The target is the addiction module toxin RelE from Actinomycetes: MPYIIEIMDGERYTIEIEPEVCLWLENIPAHHYVIAEQKVDRLAENATTLGEPYTRHLGGRLRELRFHLDGNAQRITYWVAPGRRIVLLPVFRKTRMRETAEVERAHAAQAACEARHVPAAEHAVYSRDIKEELR

The starting binder is a nanobody (VHH): EVQLVESGGGVVQPGGSLRLSCAASGFTFSDHGMSWVRQAPGKGPEWVSYIYFDGSITRYADSVKGRFTISRDNSKNTLYLQMNSLRPEDTALYYCAKPVFGLSANRYILSSQGTLVTVSS

Backbone model:
Amino acid sequence: MPYIIEIMDGERYTIEIEPEVCLWLENIPAHHYVIAEQKVDRLAENATTLGEPYTRHLGGRLRELRFHLDGNAQRITYWVAPGRRIVLLPVFRKTRMRETAEVERAHAAQAACEARHVPAAEHAVYSRDIKEELR
Amino acid sequence: EVQLVESGGGVVQPGGSLRLSCAASGFTFSDHGMSWVRQAPGKGPEWVSYIYFDGSITRYADSVKGRFTISRDNSKNTLYLQMNSLRPEDTALYYCAKPVFGLSANRYILSSQGTLVTVSS
């Protein structure tokens, strides 16, 4: 029988997820969820070295993870927090008309997250069983 | 349910080689990154290596870099670890591991058994 264990090693970063991203992950189609999981998995393994075109620095401590879902450009904003943690912040679909407002919103979310020092346990664990949903 | 079955362990002299295999079932193997984790006697588990879902990205712990090679065959639902230039400190139970998304700490799904590698002269 398989077991779940925790490994505190220095290579992989712990992923913490703010409520907006949790809600988004619950509501996207299963095949989009698989893609998002893959991109976040890569980020967790390569947090400090993964650069363009997969990530972009947005100023200050804010960064964005970049990918496509059925041809639509998606962004998950994040920051690399002390203690080898990656906190996923607002998510948005990239359009020419929304980028500045979304980046400003993400900066505000990052600042609030840093100031509050929110415990990972409250929103860090997320799993969606999509085995039967996949096509 | 996720099932992971390791094989290929054994007793080998320092400088020797072994190839580990992990047969995966109960999930869509080709959708997920995979890791190898090892546990030496009397020690906690140690992450060894990682491979992206399509094999395009690999990562290694510093202690094994240059000696171990992780690979996968998605058509056979199988993960591999080629271990060369083995040292006594590589002696451990080796587990293939599926990372779990969204954890506050690095959590992995492992089998209960693993495969034992013993490096001794």
């Amino acid at each position: 029988m398989p077991y779940i264990i925790e490994i505190m090693d220095g290579e992989r970063y712990t992923i913490e997820i703010e409520p907006e991203v949790c809600l988004w992950l619950e509501n996207i189609p299963a095949h989009h969820y698989v893609i998002a999981e893959q991109k976040v998995d890569r980020l967790a393994e390569n947090a400090t070295t993964l650069g363009e075109p997969y990530t972009r620095h947005l100023g200050g401590r804010l960064r964005e993870l970049r990918f496509h879902l059925d041809g639509n450009a998606q962004r998950i904003t994040y920051w690399v927090a002390p203690g080898r943690r990656i906190v996923l912040l607002p998510v948005f679909r990239k359009t020419r008309m929304r980028e500045t407002a979304e980046v400003e919103r993400a900066h505000a979310a990052q600042a609030a997250c840093e100031a509050r020092h929110v415990p990972a346990a409250e929103h860090a664990v997320y799993s969606r069983d999509i085995k039967e949903e996949l096509r | 349910e996720v099932q992971l079955v390791e094989s290929g362990g054994g007793v080998v002299q320092p400088g020797g080689s072994l190839r580990l295999s992990c047969a995966a079932s109960g999930f869509t193997f080709s959708d997920h990154g995979m890791s190898w984790v090892r546990q030496a006697p009397g020690k906690g588990p140690e992450w060894v290596s990682y491979i992206y879902f399509d094999g395009s990205i690999t990562r290694y712990a510093d202690s094994v870099k240059g000696r171990f090679t992780i690979s996968r065959d998605n058509s056979k639902n199988t993960l591999y670890l080629q271990m060369n230039s083995l040292r006594p400190e590589d002696t451990a139970l080796y587990y293939c591991a599926k990372p779990v998304f969204g954890l506050s700490a690095n959590r992995y799904i492992l089998s209960s058994q693993g495969t034992l590698v013993t490096v001794s002269s």

The site on RelE includes the N-terminal strands and loops from Met1 to Ile17, a helical face running from Tyr33 to Glu45, and a C-terminal loop around Tyr126. Both chains are numbered sequentially, so nanobody positions follow no antibody numbering scheme.

All structures and binding changes here come from computation on predicted interfaces, not from measurement. Each mutant is made from the incumbent, the best design so far, and compared with it.

Problem: How does Ser104Leu, in the binder's CDR3 loop, compare with the starting design?

Solution: It is predicted to be damaging. A small polar side chain becomes a larger hydrophobic one, but neither design can be placed reliably on RelE, so contacts cannot explain the result.

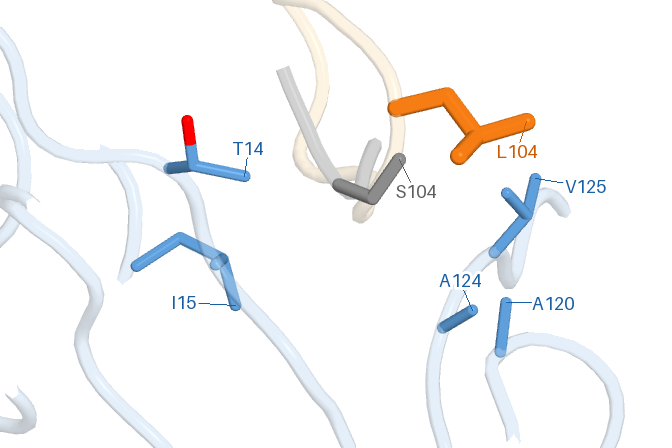
Ser104Leu, with the old side chain gray, the new one orange, and target residues including Thr14, Ile15 and Val125 blue. The close-ups each come from a single predicted structure, whose polar contacts are dashed; the description keeps to bonds found in a majority of the models.

Problem: What does Tyr52Ser do in CDR2?

Solution: Predicted affinity is lower. Serine keeps a hydroxyl but gives up the aromatic ring. Lost packing surface is a possible cause, although the binding geometry is uncertain for both designs.

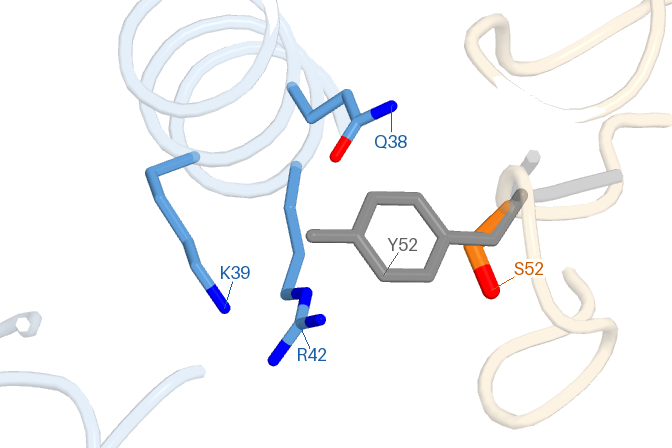
Tyr52Ser with target residues Gln38, Lys39 and Arg42.

Problem: Just beyond CDR2, what is the effect of Arg59Tyr?

Solution: The mutation is predicted to be damaging. It trades a flexible, positively charged side chain for a neutral ring. Without a dependable model of either complex, no particular contact can be blamed.

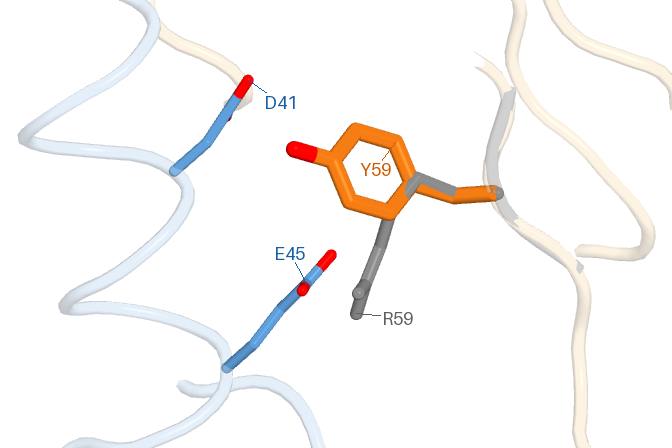
Arg59Tyr with target Asp41 and Glu45, the old binder overlaid on the new pose.

Problem: How does Gly33Tyr, in CDR1, fare?

Solution: This mutant has lower predicted affinity. A bulky ring may be hard to accommodate where there was no side chain, but both poses are too uncertain to confirm that.

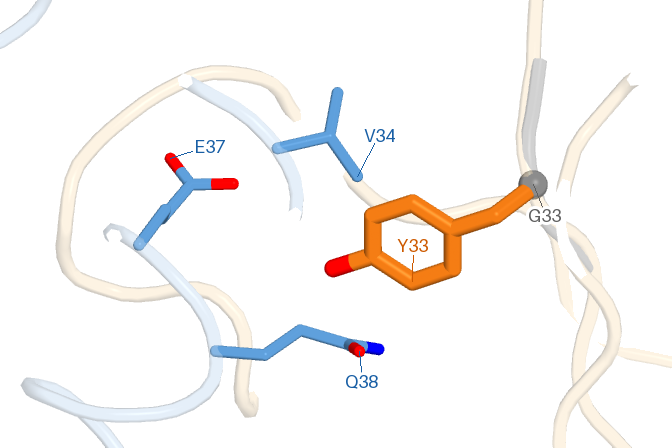
Gly33Tyr with target Val34, Glu37 and Gln38, the old binder overlaid on the new pose.

Problem: What happens with the pair Gly33Tyr/Tyr52Trp?

Solution: The pair is predicted to be damaging, so the starting design remains the incumbent. Both mutations add aromatic bulk, and the binder still has no well-defined placement. The tryptophan's own effect is unresolved.

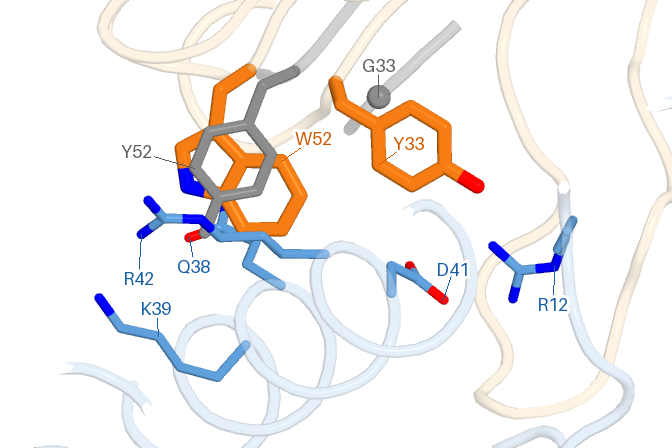
Gly33Tyr/Tyr52Trp with target residues including Arg12, Gln38, Asp41 and Arg42.

Problem: How does Gly33Ser fare?

Solution: Predicted affinity is much higher, and this mutant becomes the incumbent. The complex is now modelled with confidence, with binder Ser33 hydrogen-bonding to Asp41 on the target helix. A short hydroxyl-bearing side chain plausibly suits this carboxylate: glycine has nothing to reach it with, while tyrosine is probably too long. Serine may also steady the loop.

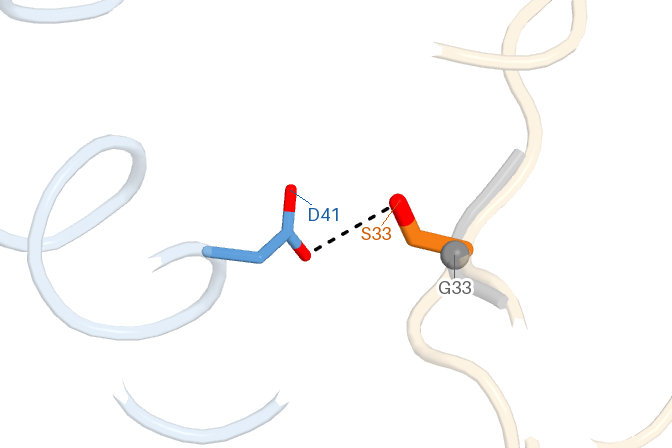
Gly33Ser with target Asp41.

Problem: What follows from Ile57Arg in CDR2?

Solution: It is predicted to be damaging and is set aside. Binder Ile57 rests against target Arg42, whereas arginine instead touches and hydrogen-bonds to target Asn46. Binder Arg59 gains a salt bridge to target Asp9, but binder Tyr52 and Ser112 lose their packing against target Gln38 and Tyr3, respectively. The new polar contacts apparently fail to repay the lost packing.

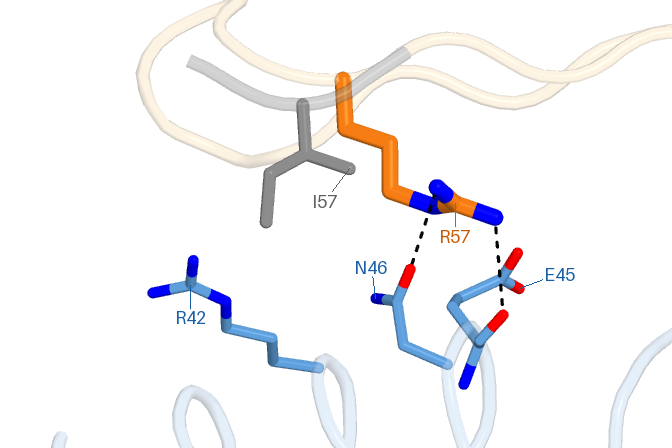
Ile57Arg with target Arg42, Glu45 and Asn46.

Problem: In CDR3, what is the effect of Phe101Ser?

Solution: The mutation is predicted to be advantageous and joins Gly33Ser in the incumbent. Phenylalanine contacts a largely hydrophobic target patch of Ile17, Leu25, Tyr33, Glu37 and Val40, while serine lies against target Ser127.

Giving up that packing looks costly, but the neighbors adjust. The backbone of binder Gly102 gains hydrogen bonds to target Arg12 and Glu37, and binder Leu103 gains contact with target Tyr33. Removing the ring seems to let the whole loop settle more favorably.

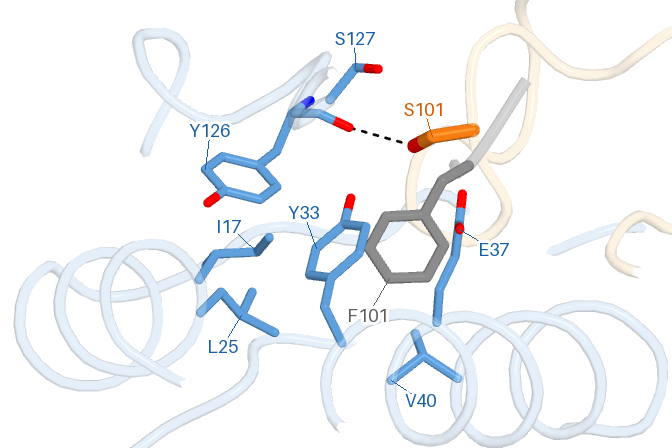
Phe101Ser with target residues including Ile17, Tyr33, Glu37, Val40 and Ser127.

Problem: How does Ala105Tyr, further along CDR3, compare with the incumbent?

Solution: Predicted affinity is about the same, and the incumbent stays. Alanine touches target Thr14 and makes a backbone hydrogen bond to target Arg12. Tyrosine keeps the Thr14 contact and loses that bond, but adds packing against target Met8 and a hydrogen bond to the backbone of target Asp9. These changes appear to cancel.

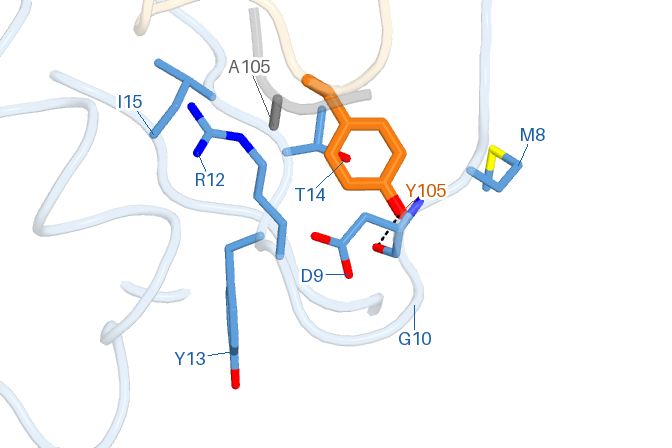
Ala105Tyr with target residues including Met8, Asp9, Arg12 and Thr14.

Problem: What does Ser101Ile/Ala105Gly do?

Solution: It is predicted to be tolerated, with no clear gain, and is not carried forward. Binder Ile101 contacts target Glu37 and Val40 in place of Ser127. Binder Gly105 loses alanine's contacts with target Arg12 and Thr14 and only grazes Glu6.

The binder also shifts. Its Val2 meets target Pro2, and its His32 and Lys98 form a hydrogen bond and a salt bridge, respectively, with target Glu37. Meanwhile its Val100 leaves target Ile4, and its Gly102 loses the bonds to target Arg12 and Glu37. This looks like a different arrangement of similar merit, attributable to neither mutation alone.

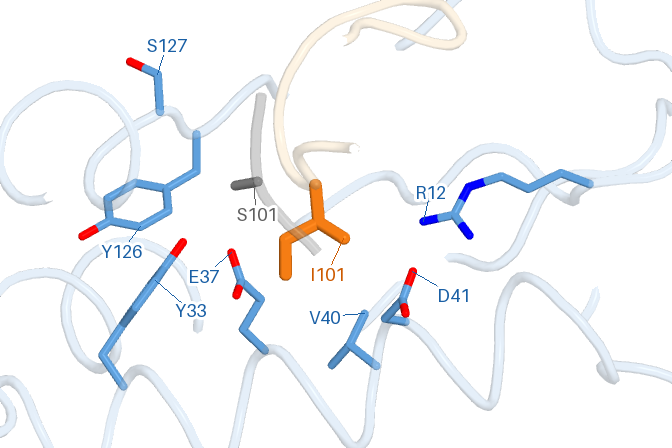
Ser101Ile with target residues including Arg12, Glu37, Val40 and Ser127.

Problem: What is the outcome of Tyr50Arg/Gly102Trp, which alters the edge of CDR2 along with CDR3?

Solution: Predicted affinity is far lower, and the incumbent stands. Binder Tyr50 hydrogen-bonds to target Asp41 and lies against Asp41 and Glu45. Arginine forms salt bridges with both and with target Asp9, but brings its positive charge up against target Arg12. Binder Trp102 keeps glycine's backbone bond to Arg12 and loses the one to target Glu37, while packing against Glu37 and target Tyr33 and hydrogen-bonding to the latter.

Despite some new contacts elsewhere, binder Ile57, Arg59 and Leu103 lose their interactions with target Arg42, Glu11 and Tyr33, respectively. Charge repulsion, crowding of the loop or both could outweigh the added salt bridges.

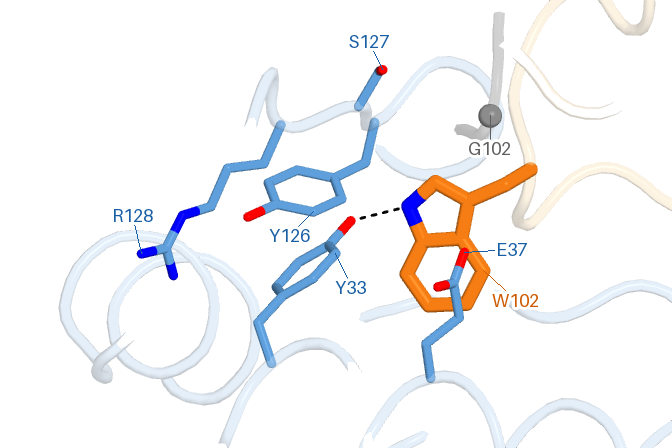
Gly102Trp with target residues including Tyr33, Glu37 and Tyr126, the old binder overlaid on the new pose.

Problem: Near the end of CDR3, how does Ile109Leu fare?

Solution: The swap leaves predicted affinity essentially unchanged, so isoleucine stays. It only brushes target Pro2, Tyr3 and Ile4. Leucine sits more closely against Pro2 and Tyr3, and binder Arg107 gains contact with Ile4. These similar hydrophobic side chains seem interchangeable here.

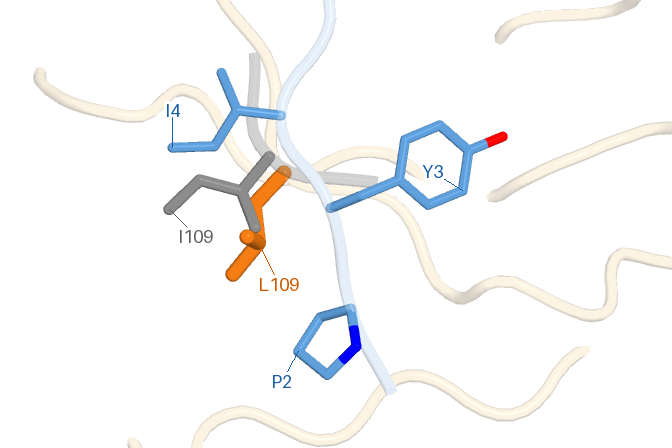
Ile109Leu with target Pro2, Tyr3 and Ile4.

Problem: What happens with Tyr50His/Val100His?

Solution: This mutant is predicted to be severely damaging and is dropped. Binder His50 still touches target Glu45 but loses tyrosine's hydrogen bond and packing with target Asp41. Binder position 100 contacts target Ile4 with either residue. Losing Asp41 is a plausible cause, though placing polar histidine against hydrophobic Ile4 may also cost, and the pair cannot separate these effects.

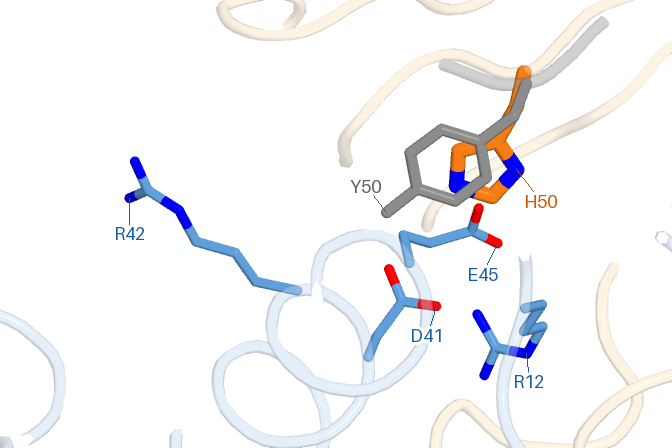
Tyr50His with target Arg12, Asp41, Arg42 and Glu45.

Problem: What does the CDR3 pair Leu103Phe/Arg107Met do?

Solution: Predicted affinity is higher, and both mutations enter the incumbent. Binder Phe103 keeps leucine's contacts with target Ile17, Tyr33, Glu37, Val40 and Tyr126, and also reaches Leu25 and Leu88. Binder Met107 keeps arginine's contact with target Glu6 and adds Ile5 and Val125. The ring probably fills the hydrophobic pocket more fully, and uncharged methionine may suit its nonpolar neighbors, but neither can be credited separately.

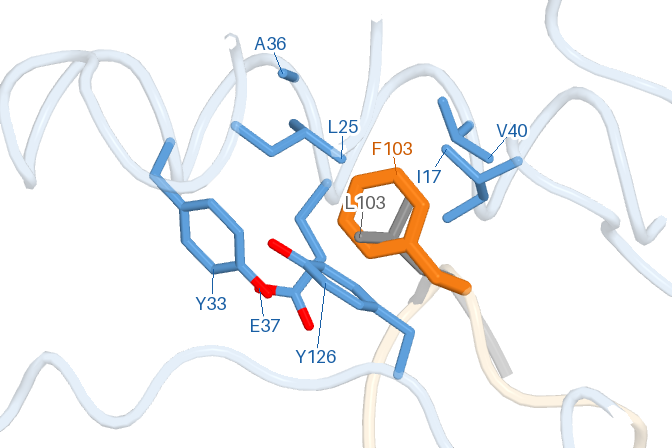
Leu103Phe with target residues including Ile17, Leu25, Tyr33, Val40 and Tyr126.

Problem: How does Phe53Ser/Phe103Met, in CDR2 and CDR3, compare?

Solution: It is predicted to be damaging, so both phenylalanines stay. Binder Phe53 leans on target Gln38, which serine scarcely reaches. Binder Met103 remains in the pocket but loses target Tyr33 and Leu88, and binder Trp47 loses its backbone hydrogen bond to target Asp9. New contacts from binder Ile57 to target Asn46 and from binder Ser101 to target Glu37 apparently do not compensate. Either missing ring could be responsible.

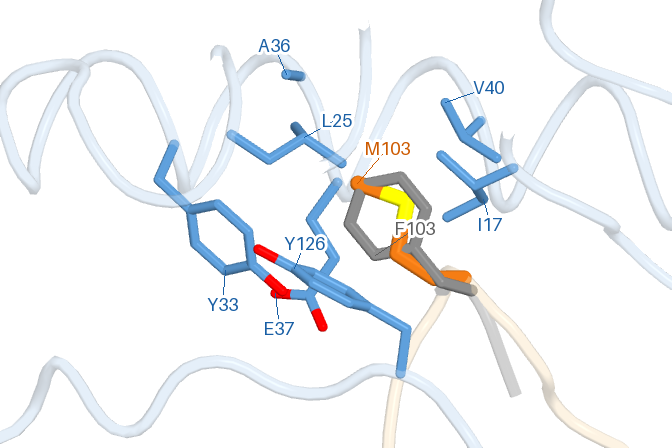
Phe103Met with target residues including Ile17, Leu25, Tyr33, Val40 and Tyr126.

Problem: What is the effect of Asn106Phe in CDR3?

Solution: It is predicted to be tolerated, ranking about level with the incumbent, which stays. Both residues touch target Ile7 and share a main-chain hydrogen bond with it. Phenylalanine adds packing against target Glu6 and Met8 without evident benefit, suggesting that the backbone matters more here than the side chain.

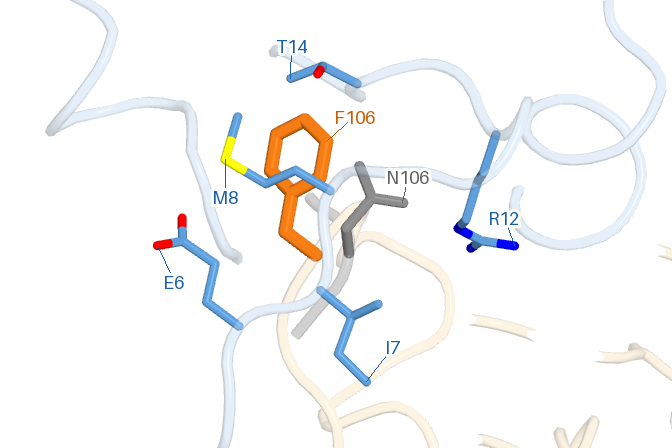
Asn106Phe with target residues including Glu6, Ile7 and Met8.

The best design overall is Gly33Ser/Phe101Ser/Leu103Phe/Arg107Met, with far higher predicted affinity than the start: EVQLVESGGGVVQPGGSLRLSCAASGFTFSDHSMSWVRQAPGKGPEWVSYIYFDGSITRYADSVKGRFTISRDNSKNTLYLQMNSLRPEDTALYYCAKPVSGFSANMYILSSQGTLVTVSS

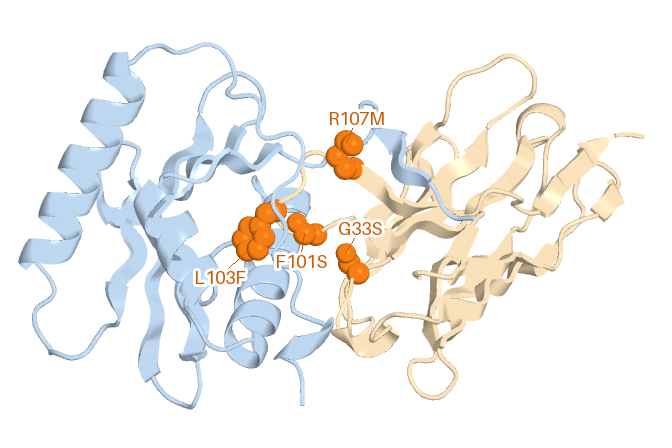
The final complex, with RelE pale blue, the binder pale orange, and side chains that differ from the start as orange spheres.

The predictions favor a binder that engages RelE's helical face, hydrophobic pocket and N-terminal strand together. On the helix, target Asp41 takes hydrogen bonds from a small Ser33 and an aromatic Tyr50 on the binder. Binder Tyr52, Phe53 and Ile57 supply aromatic and aliphatic packing around target Gln38 and Arg42, while binder Arg59 pairs with target Glu11.

For the pocket, the favored binder loop has a small Ser101, a Gly102 whose backbone bonds to target Arg12 and Glu37, and a large hydrophobic Phe103. Along the strand, binder Asn106, Tyr108, Leu110 and Ser112 pair backbone to backbone with target Ile7, Ile5, Tyr3 and Met1, with nonpolar binder Val100 and Met107 packing alongside. Binder positions 105, 106 and 109 accept the alternatives tried without a predicted gain.

On the binder, the predictions argue against tyrosine at 33 or 59, serine at 52, arginine at 57, leucine at 104, and removing the rings at 53 and 103 together. They most strongly disfavor the paired mutations that replace Tyr50 while enlarging residue 100 or 102, even when new salt bridges appear.